Q: The target is a DUF7344 domain-containing protein from Halobellus, or possibly one domain of it: MSPASGGEKLSTAEALELLASETRYRLLRAFCESDLGSDARIALPELLETISETSTEGGDGPGSESDRERERLAVELRHNHLPRLDGRDVIDWDTEADTVARGPTFDELRPLVELIDEHGDELPERW

The starting minibinder is: SAEAREIDRLLRIDERRLADEEYVRRATDEDSDEFYRELASLLRRAERAGDERRARHVARVFTLALIRFFGRPPQ

This is the structural model for those sequences.
């Protein structure tokens, strides 16, 4: 009658589904690669720069193609990815400060993120 | 059982499709969201049924797909 009702433990299906977006995967990988402590917070603009594919041209100024791409990513993060990760306590999103930190269930995903990152070249050609 | 055959069919088809780079590129748009949603659905059903062998198999395919699409290339 009284099983744990919280979202503290992710099922395997939930974990894999949360990772099934390149944007979410890159976000979580960035947290895995940082040497930040579990309480460290990252401002959203810094996070966007870290996970953006076109960061080498990010210094072009306002209105650049890099800025438009980053703005689209910011909309996706705020609209889709951050709510999804925050809702499972994988991250802690402070919408007023516009910052993100690891959440209490982040460590349940970390081994899977690291597995995916380390083994990207192990699939056979004929898989 | 019919459910087991459906899972086997999807896994065989998806493994061949994952080897096809053109299909993989298209599937990372709208179709990849549906593909992963279907895998998650199959996994949840196996978990609810207590069918641990089937659950591990679906989870393995799901994980391999993520490795294929998101993993880093070798250095």
């Amino acid at each position: 009658m009284s099983p744990a009702s919280g979202g503290e433990k992710l099922s395997t299906a939930e974990a894999l589904e949360l990772l099934a977006s390149e944007t979410r995967y890159r976000l979580l990988r960035a947290f895995c690669e940082s040497d930040l402590g579990s309480d460290a917070r990252i401002a959203l603009p810094e996070l966007l720069e870290t996970i953006s594919e076109t960061s080498t041209e990010g210094g072009d100024g306002p209105g650049s193609e890099s800025d438009r791409e980053r703005e689209r990513l910011a909309v996706e993060l705020r609209h889709n990815h951050l709510p999804r990760l925050d809702g499972r306590d994988v991250i802690d999103w402070d919408t007023e400060a516009d910052t993100v930190a690891r959440g209490p269930t982040f460590d349940e995903l970390r081994p899977l993120v690291e597995l995916i990152d380390e083994h990207g070249d192990e699939l056979p050609e004929r898989w | 059982s019919a459910e087991a055959r459906e899972i086997d069919r999807l896994l065989r088809i998806d493994e061949r499709r994952l080897a096809d780079e053109e299909y993989v590129r298209r599937a990372t748009d709208e179709d990849s969201d549906e593909f992963y949603r279907e895998l998650a659905s199959l996994l949840r059903r196996a978990e609810r049924a207590g069918d641990e062998r089937r659950a591990r198999h679906v989870a393995r395919v799901f994980t391999l797909a993520l490795i294929r699409f998101f993993g880093r290339p070798p250095q």

A: All structures and binding changes here are computed predictions, not experimental observations.

Q: How would Y to F at binder position 36, with T to I at 63, change engagement with the target?

A: It strengthens predicted engagement. Position 36, in helix 3, rests on target A20 either way. In helix 4, T63 only grazes the target, whereas I63 packs against its L112 and W127. A nonpolar side chain plausibly suits that greasy patch, though the pose shifts and neither substitution is tested alone. This mutant becomes the reference.

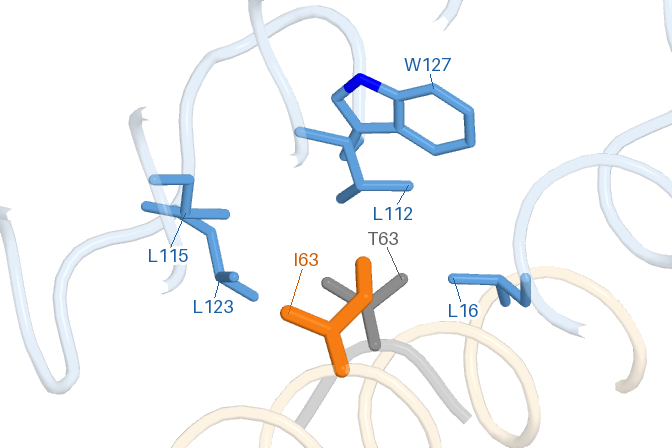
T to I at 63 near target L112 and W127, with the old side chain gray, the new orange and target residues blue. Only one of the repeated predictions is pictured each time, with dashes for its possible hydrogen bonds; the discussion ignores those that don't recur across predictions.

Q: How's binding affected by L to A at 64 and F to Y at 70?

A: Positively, in the prediction. Both lie in helix 4, where position 64 makes no lasting contact. F70 lies against target A20, S21, E22 and Y25. In a shifted pose, Y70 packs on target E22, Y25 and I116 and hydrogen-bonds to the backbone of L19, S21 and E22, so its hydroxyl is the likely contributor. Both substitutions join the reference.

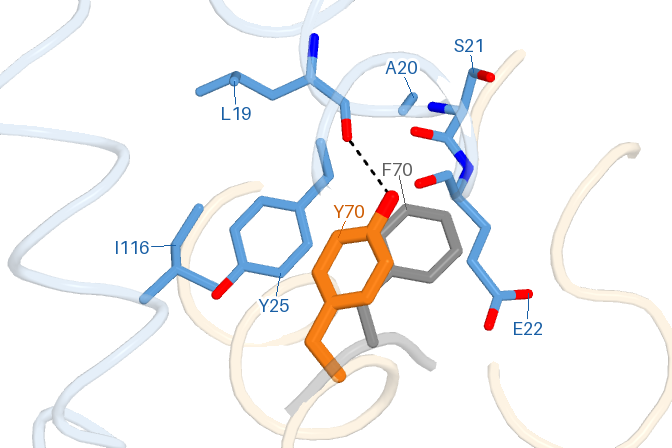
F to Y at 70, with target L19, S21, E22 and Y25.

Q: Can you tell me how binding shifts, if at all, with V to I at 24, S to D at 41 and G to R at 71?

A: Predicted binding shifts downward. These positions, in helices 2, 3 and 4, have no steady target contact before or after. Binder I67 loses target H119, but the cause is unclear. The reference stays.

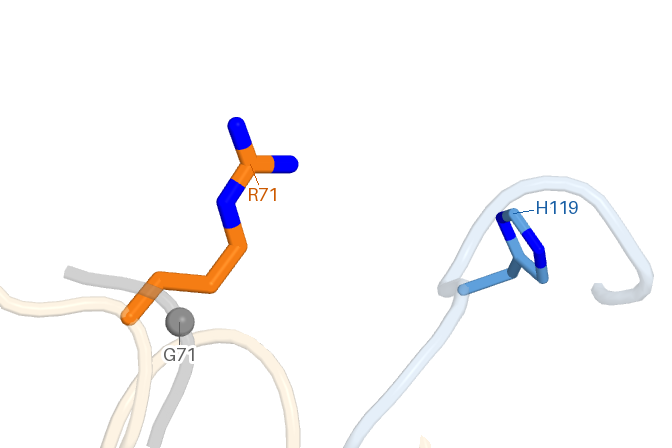
G to R at 71, with target H119.

Q: How would R to A at 17 and A to L at 40 change engagement?

A: They greatly weaken predicted engagement. Position 17, in helix 1, stays off the target. In helix 3, L40 adds target A13 to alanine's contact with E17, while binder L66 loses target A20. These small changes don't explain the drop, and neither substitution is kept.

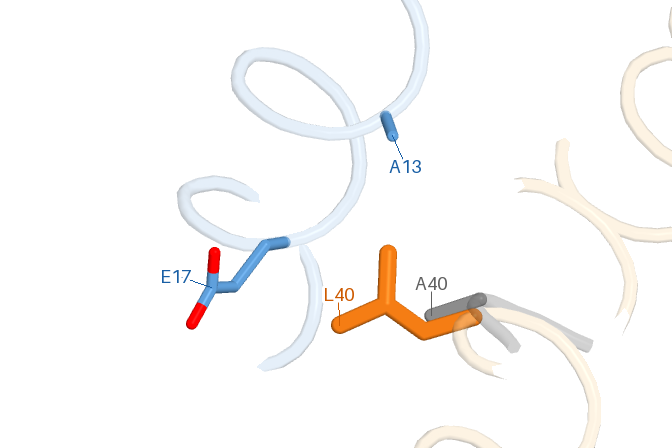
A to L at 40, with target A13 and E17.

Q: How's binding affected by R to E at 16 and G to R at 71?

A: Negatively, by prediction. Binder position 16, in helix 1, stays off the target. Unlike glycine, R71 reaches target E118 and H119, though without a salt bridge. Binder I63 gains target L123, and I67 loses H119. The contacts give no clear cause, and the reference stands.

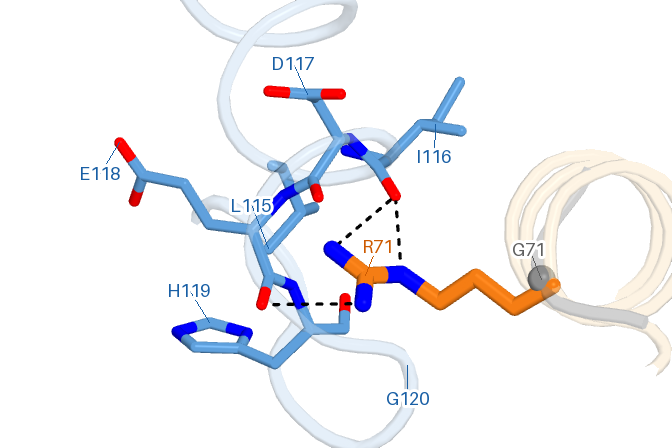
G to R at 71, with target E118 and H119.

Q: How does binding shift with A to V at 59 and F to S at 62?

A: Modelled binding shifts sharply downward. In helix 4, position 59 only brushes the target either way. F62 covers target L16 and A20, but S62 keeps just L16. The pose moves, and binder I63 and L66 lose target L16 and A20, respectively. Small, polar serine probably covers this hydrophobic surface poorly. The mutant is dropped.

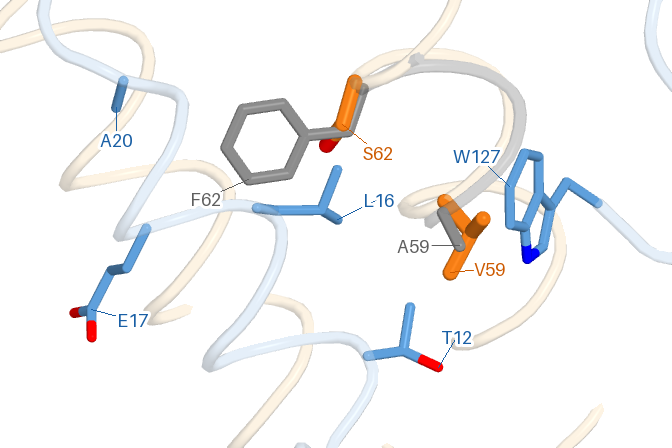
F to S at 62 and A to V at 59, with target T12, L16 and A20.

Q: How would R to L at 60 and F to L at 62 change engagement?

A: Predicted engagement is much weaker, and no reliable pose emerges. In the reference, helix 4's R60 touches target W127 and hydrogen-bonds to its backbone. Leucine cannot make that side-chain bond, nor match the broad ring at 62. Either loss could matter, and both original residues stay.

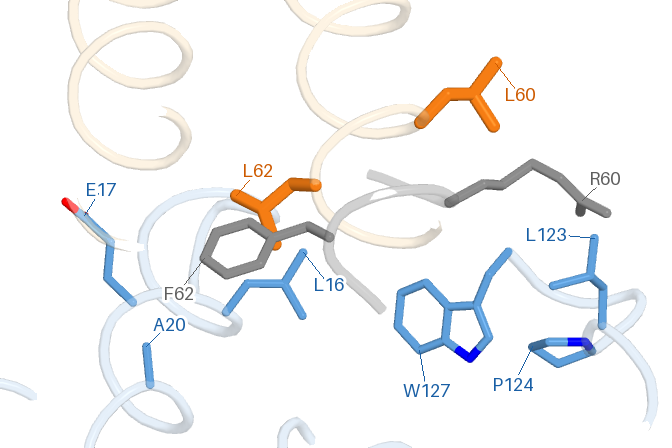
R to L at 60 and F to L at 62, laid onto the reference pose, with target L16, A20 and W127.

Q: How's binding affected by F to M at 35, A to L at 40 and G to R at 71?

A: Positively, according to the model. Position 35, in helix 3, makes no steady contact, and L40 again touches target A13 and E17. R71 now forms a salt bridge with target D117, despite the like-charged R29 nearby. Binder I63 loses target L16 and W127, and L66 loses A20. The bridge may help, but L40 and R71 both appear in earlier, poorer mutants, so credit belongs to the combination. This becomes the reference.

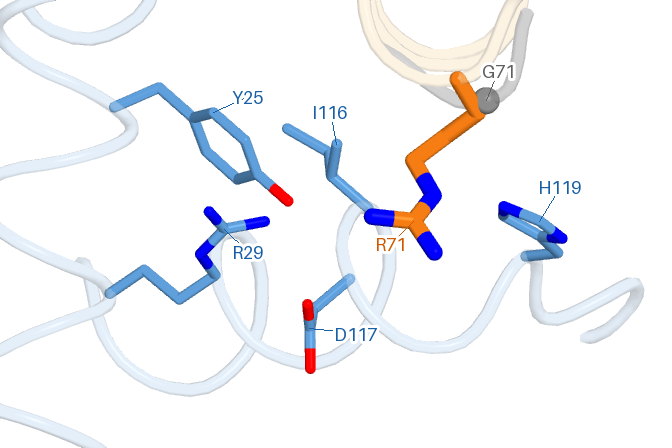
G to R at 71, with target R29 and D117.

Q: How does binding shift with I to W at 67 and R to L at 71?

A: It is predicted to fall steeply. In helix 4, position 67 leaves target I116 for H119 and G120, hydrogen-bonding to the H119 backbone. L71 trades the salt bridge for packing on target Y25 and I116. The pose moves, with binder A64 gaining target W127 and I63 losing L112. Bulky tryptophan may displace the helix. The reference is unchanged.

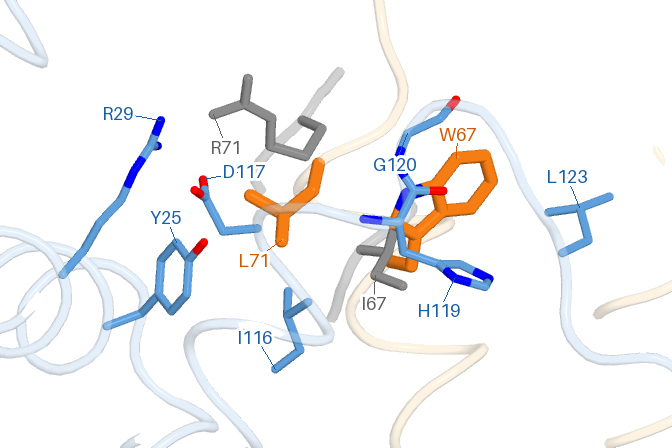
I to W at 67 and R to L at 71, with target Y25, I116, D117 and H119.

Q: How would R to D at 60 and L to S at 66 change engagement?

A: They weaken predicted engagement. R60 has no steady contact in this reference, and D60 only skims target W127. In helix 4, L66 spans target L19 and I116, but S66 retains only I116. Binder I63 also loses target L112, and Y70 its bond to E22. Reduced hydrophobic packing is a likely cause. Neither is kept.

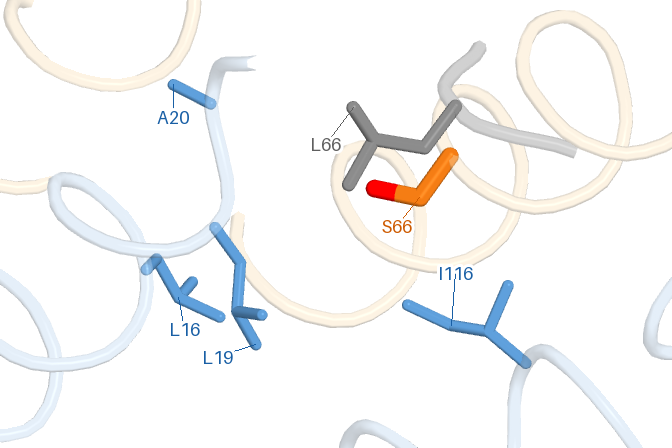
L to S at 66, with target L19 and I116.

Q: How's binding affected by E to Q at 47 and Y to K at 70?

A: Very negatively in the prediction, which finds no dependable pose. In the reference, helix 3's E47 hydrogen-bonds to the backbone of target A13. Glutamine might still do that, whereas lysine lacks Y70's ring and hydroxyl, making position 70 the likelier cause. The reference holds.

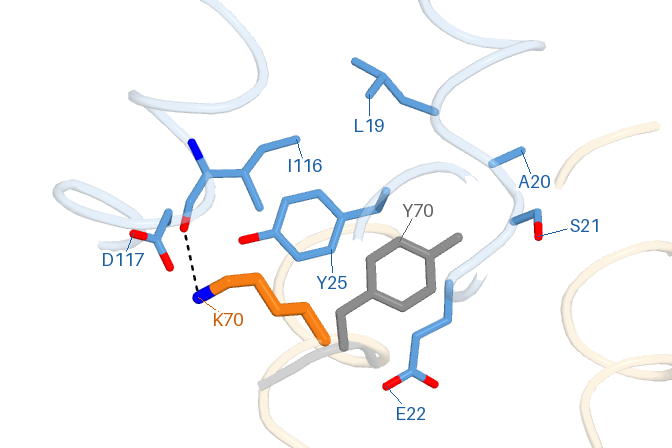
Y to K at 70, with target L19, S21, E22 and Y25.

Q: How does binding shift with F to V at 62 and R to G at 71?

A: Computed binding shifts downward. V62 keeps target L16 but loses A20, and G71 gives up the salt bridge. Binder Y70 packs on target A20 and S21 but loses its bonds to L19 and S21. Smaller side chains seem to loosen helix 4's fit, and neither is adopted.

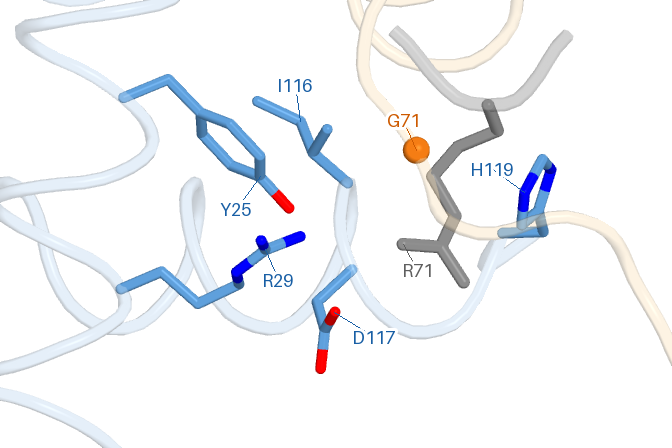
R to G at 71, with target R29 and D117.

Q: How would R to N at both 44 and 71 change engagement?

A: Predicted engagement is about unchanged. Helix 3's R44 loses its salt bridge to target E17, with N44 just grazing A13. N71 replaces the bridge to target D117 with a hydrogen bond to the I116 backbone. That bond, and removing a charge near target R29, may compensate, so neither bridge looks essential. The reference remains.

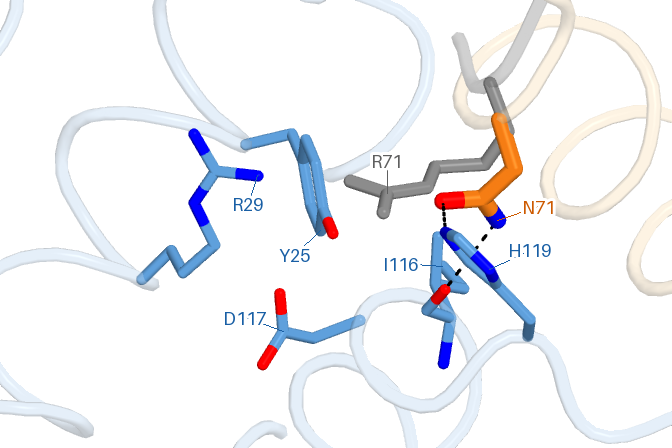
R to N at 71, with target R29, I116 and D117.

Q: How's binding affected by R to W at 60 and Y to W at 70?

A: It isn't, really, in the model. W60 gains packing on target L115 and W127, and binder A64 also reaches W127. W70 still lies against target E22 and Y25, but of tyrosine's backbone bonds it keeps only the one to L19. Added packing may offset the lost bonds. The reference stays.

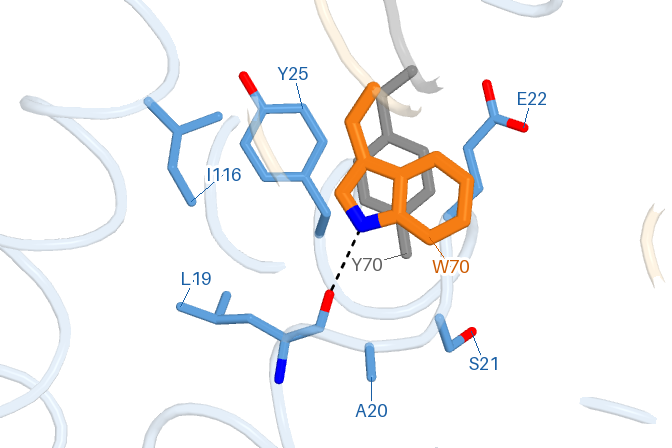
Y to W at 70, with target L19, E22 and Y25.

Q: How does binding shift with F to V at 62, Y to N at 70 and R to G at 71?

A: Predicted binding drops sharply, leaving no trustworthy pose. This adds N70 to a pair that already fares poorly. Asparagine can hydrogen-bond, but probably lacks the reach and surface that tyrosine offers target L19, S21, E22 and Y25. The mutant is set aside.

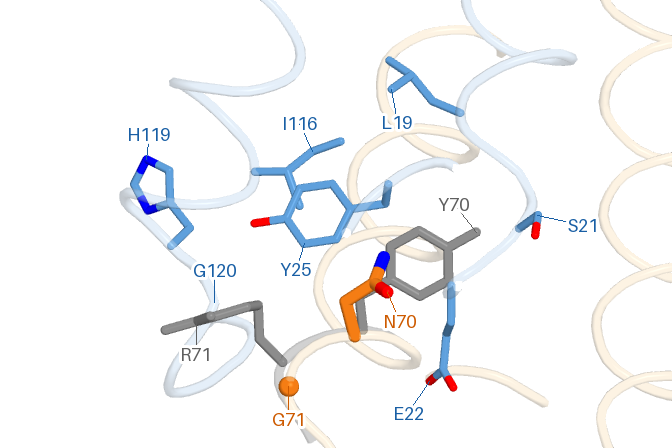
Y to N at 70 and R to G at 71, with target L19, E22 and Y25.

Q: How would H to R at 57, F to V at 62 and Y to N at 70 change engagement?

A: They greatly weaken predicted engagement, with no convincing pose. H57, in helix 4, has no steady target contact to lose. R71 is present this time, yet apparently cannot make up for removing both aromatic rings. None is kept.

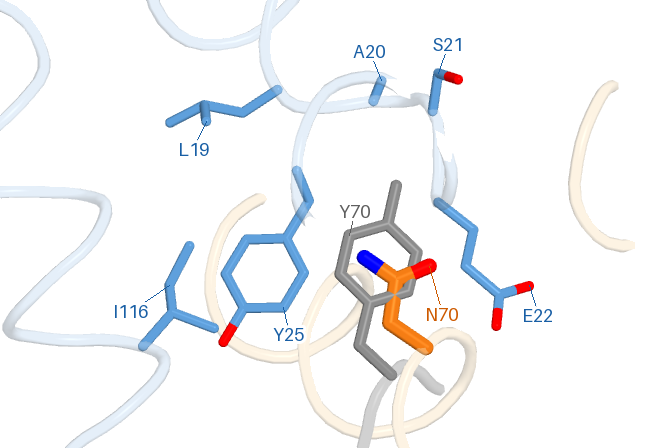
Y to N at 70, with target L19, S21, E22 and Y25.

Q: Which design is best overall?

A: The reference carrying M35, F36, L40, I63, A64, Y70 and R71 has a confidently modelled interface and is predicted to bind far better than the start: SAEAREIDRLLRIDERRLADEEYVRRATDEDSDEMFRELLSLLRRAERAGDERRARHVARVFIAALIRFYRRPPQ

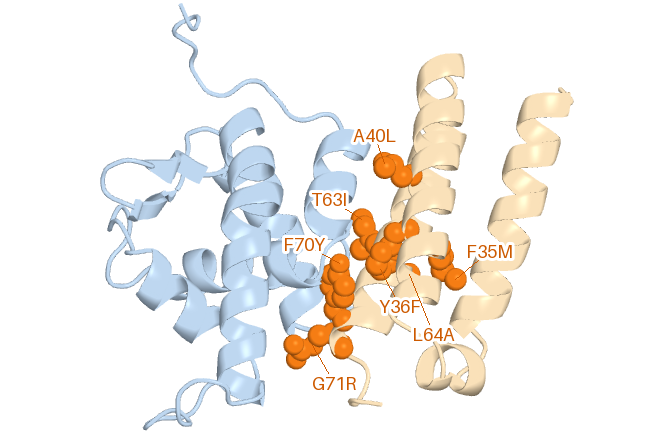
The final complex, with the target pale blue, the binder pale orange and side chains that differ from the start as orange spheres.

Q: What does this target want from a binder?

A: The predictions favor a hydrophobic face on helix 4: F62 over target L16 and A20, with aliphatic I63, L66 and I67 against target L112, L19 and I116. Position 70 suits an aromatic hydrogen-bond donor, with tyrosine bonding to the target backbone at L19, S21 and E22, and tryptophan tolerated alongside W60.

Helix 3 adds nonpolar F36, L40 and L43 along target T12, A13, E17 and A20, plus E47's backbone bond. Arginines at 44 and 71 pair with target E17 and D117, though asparagines at both do about as well.

The predictions disfavor mutants that shrink 62, put serine at 66, remove the ring at 70 or pair W67 with L71. Since substitutions always come in groups, each individual preference remains an inference.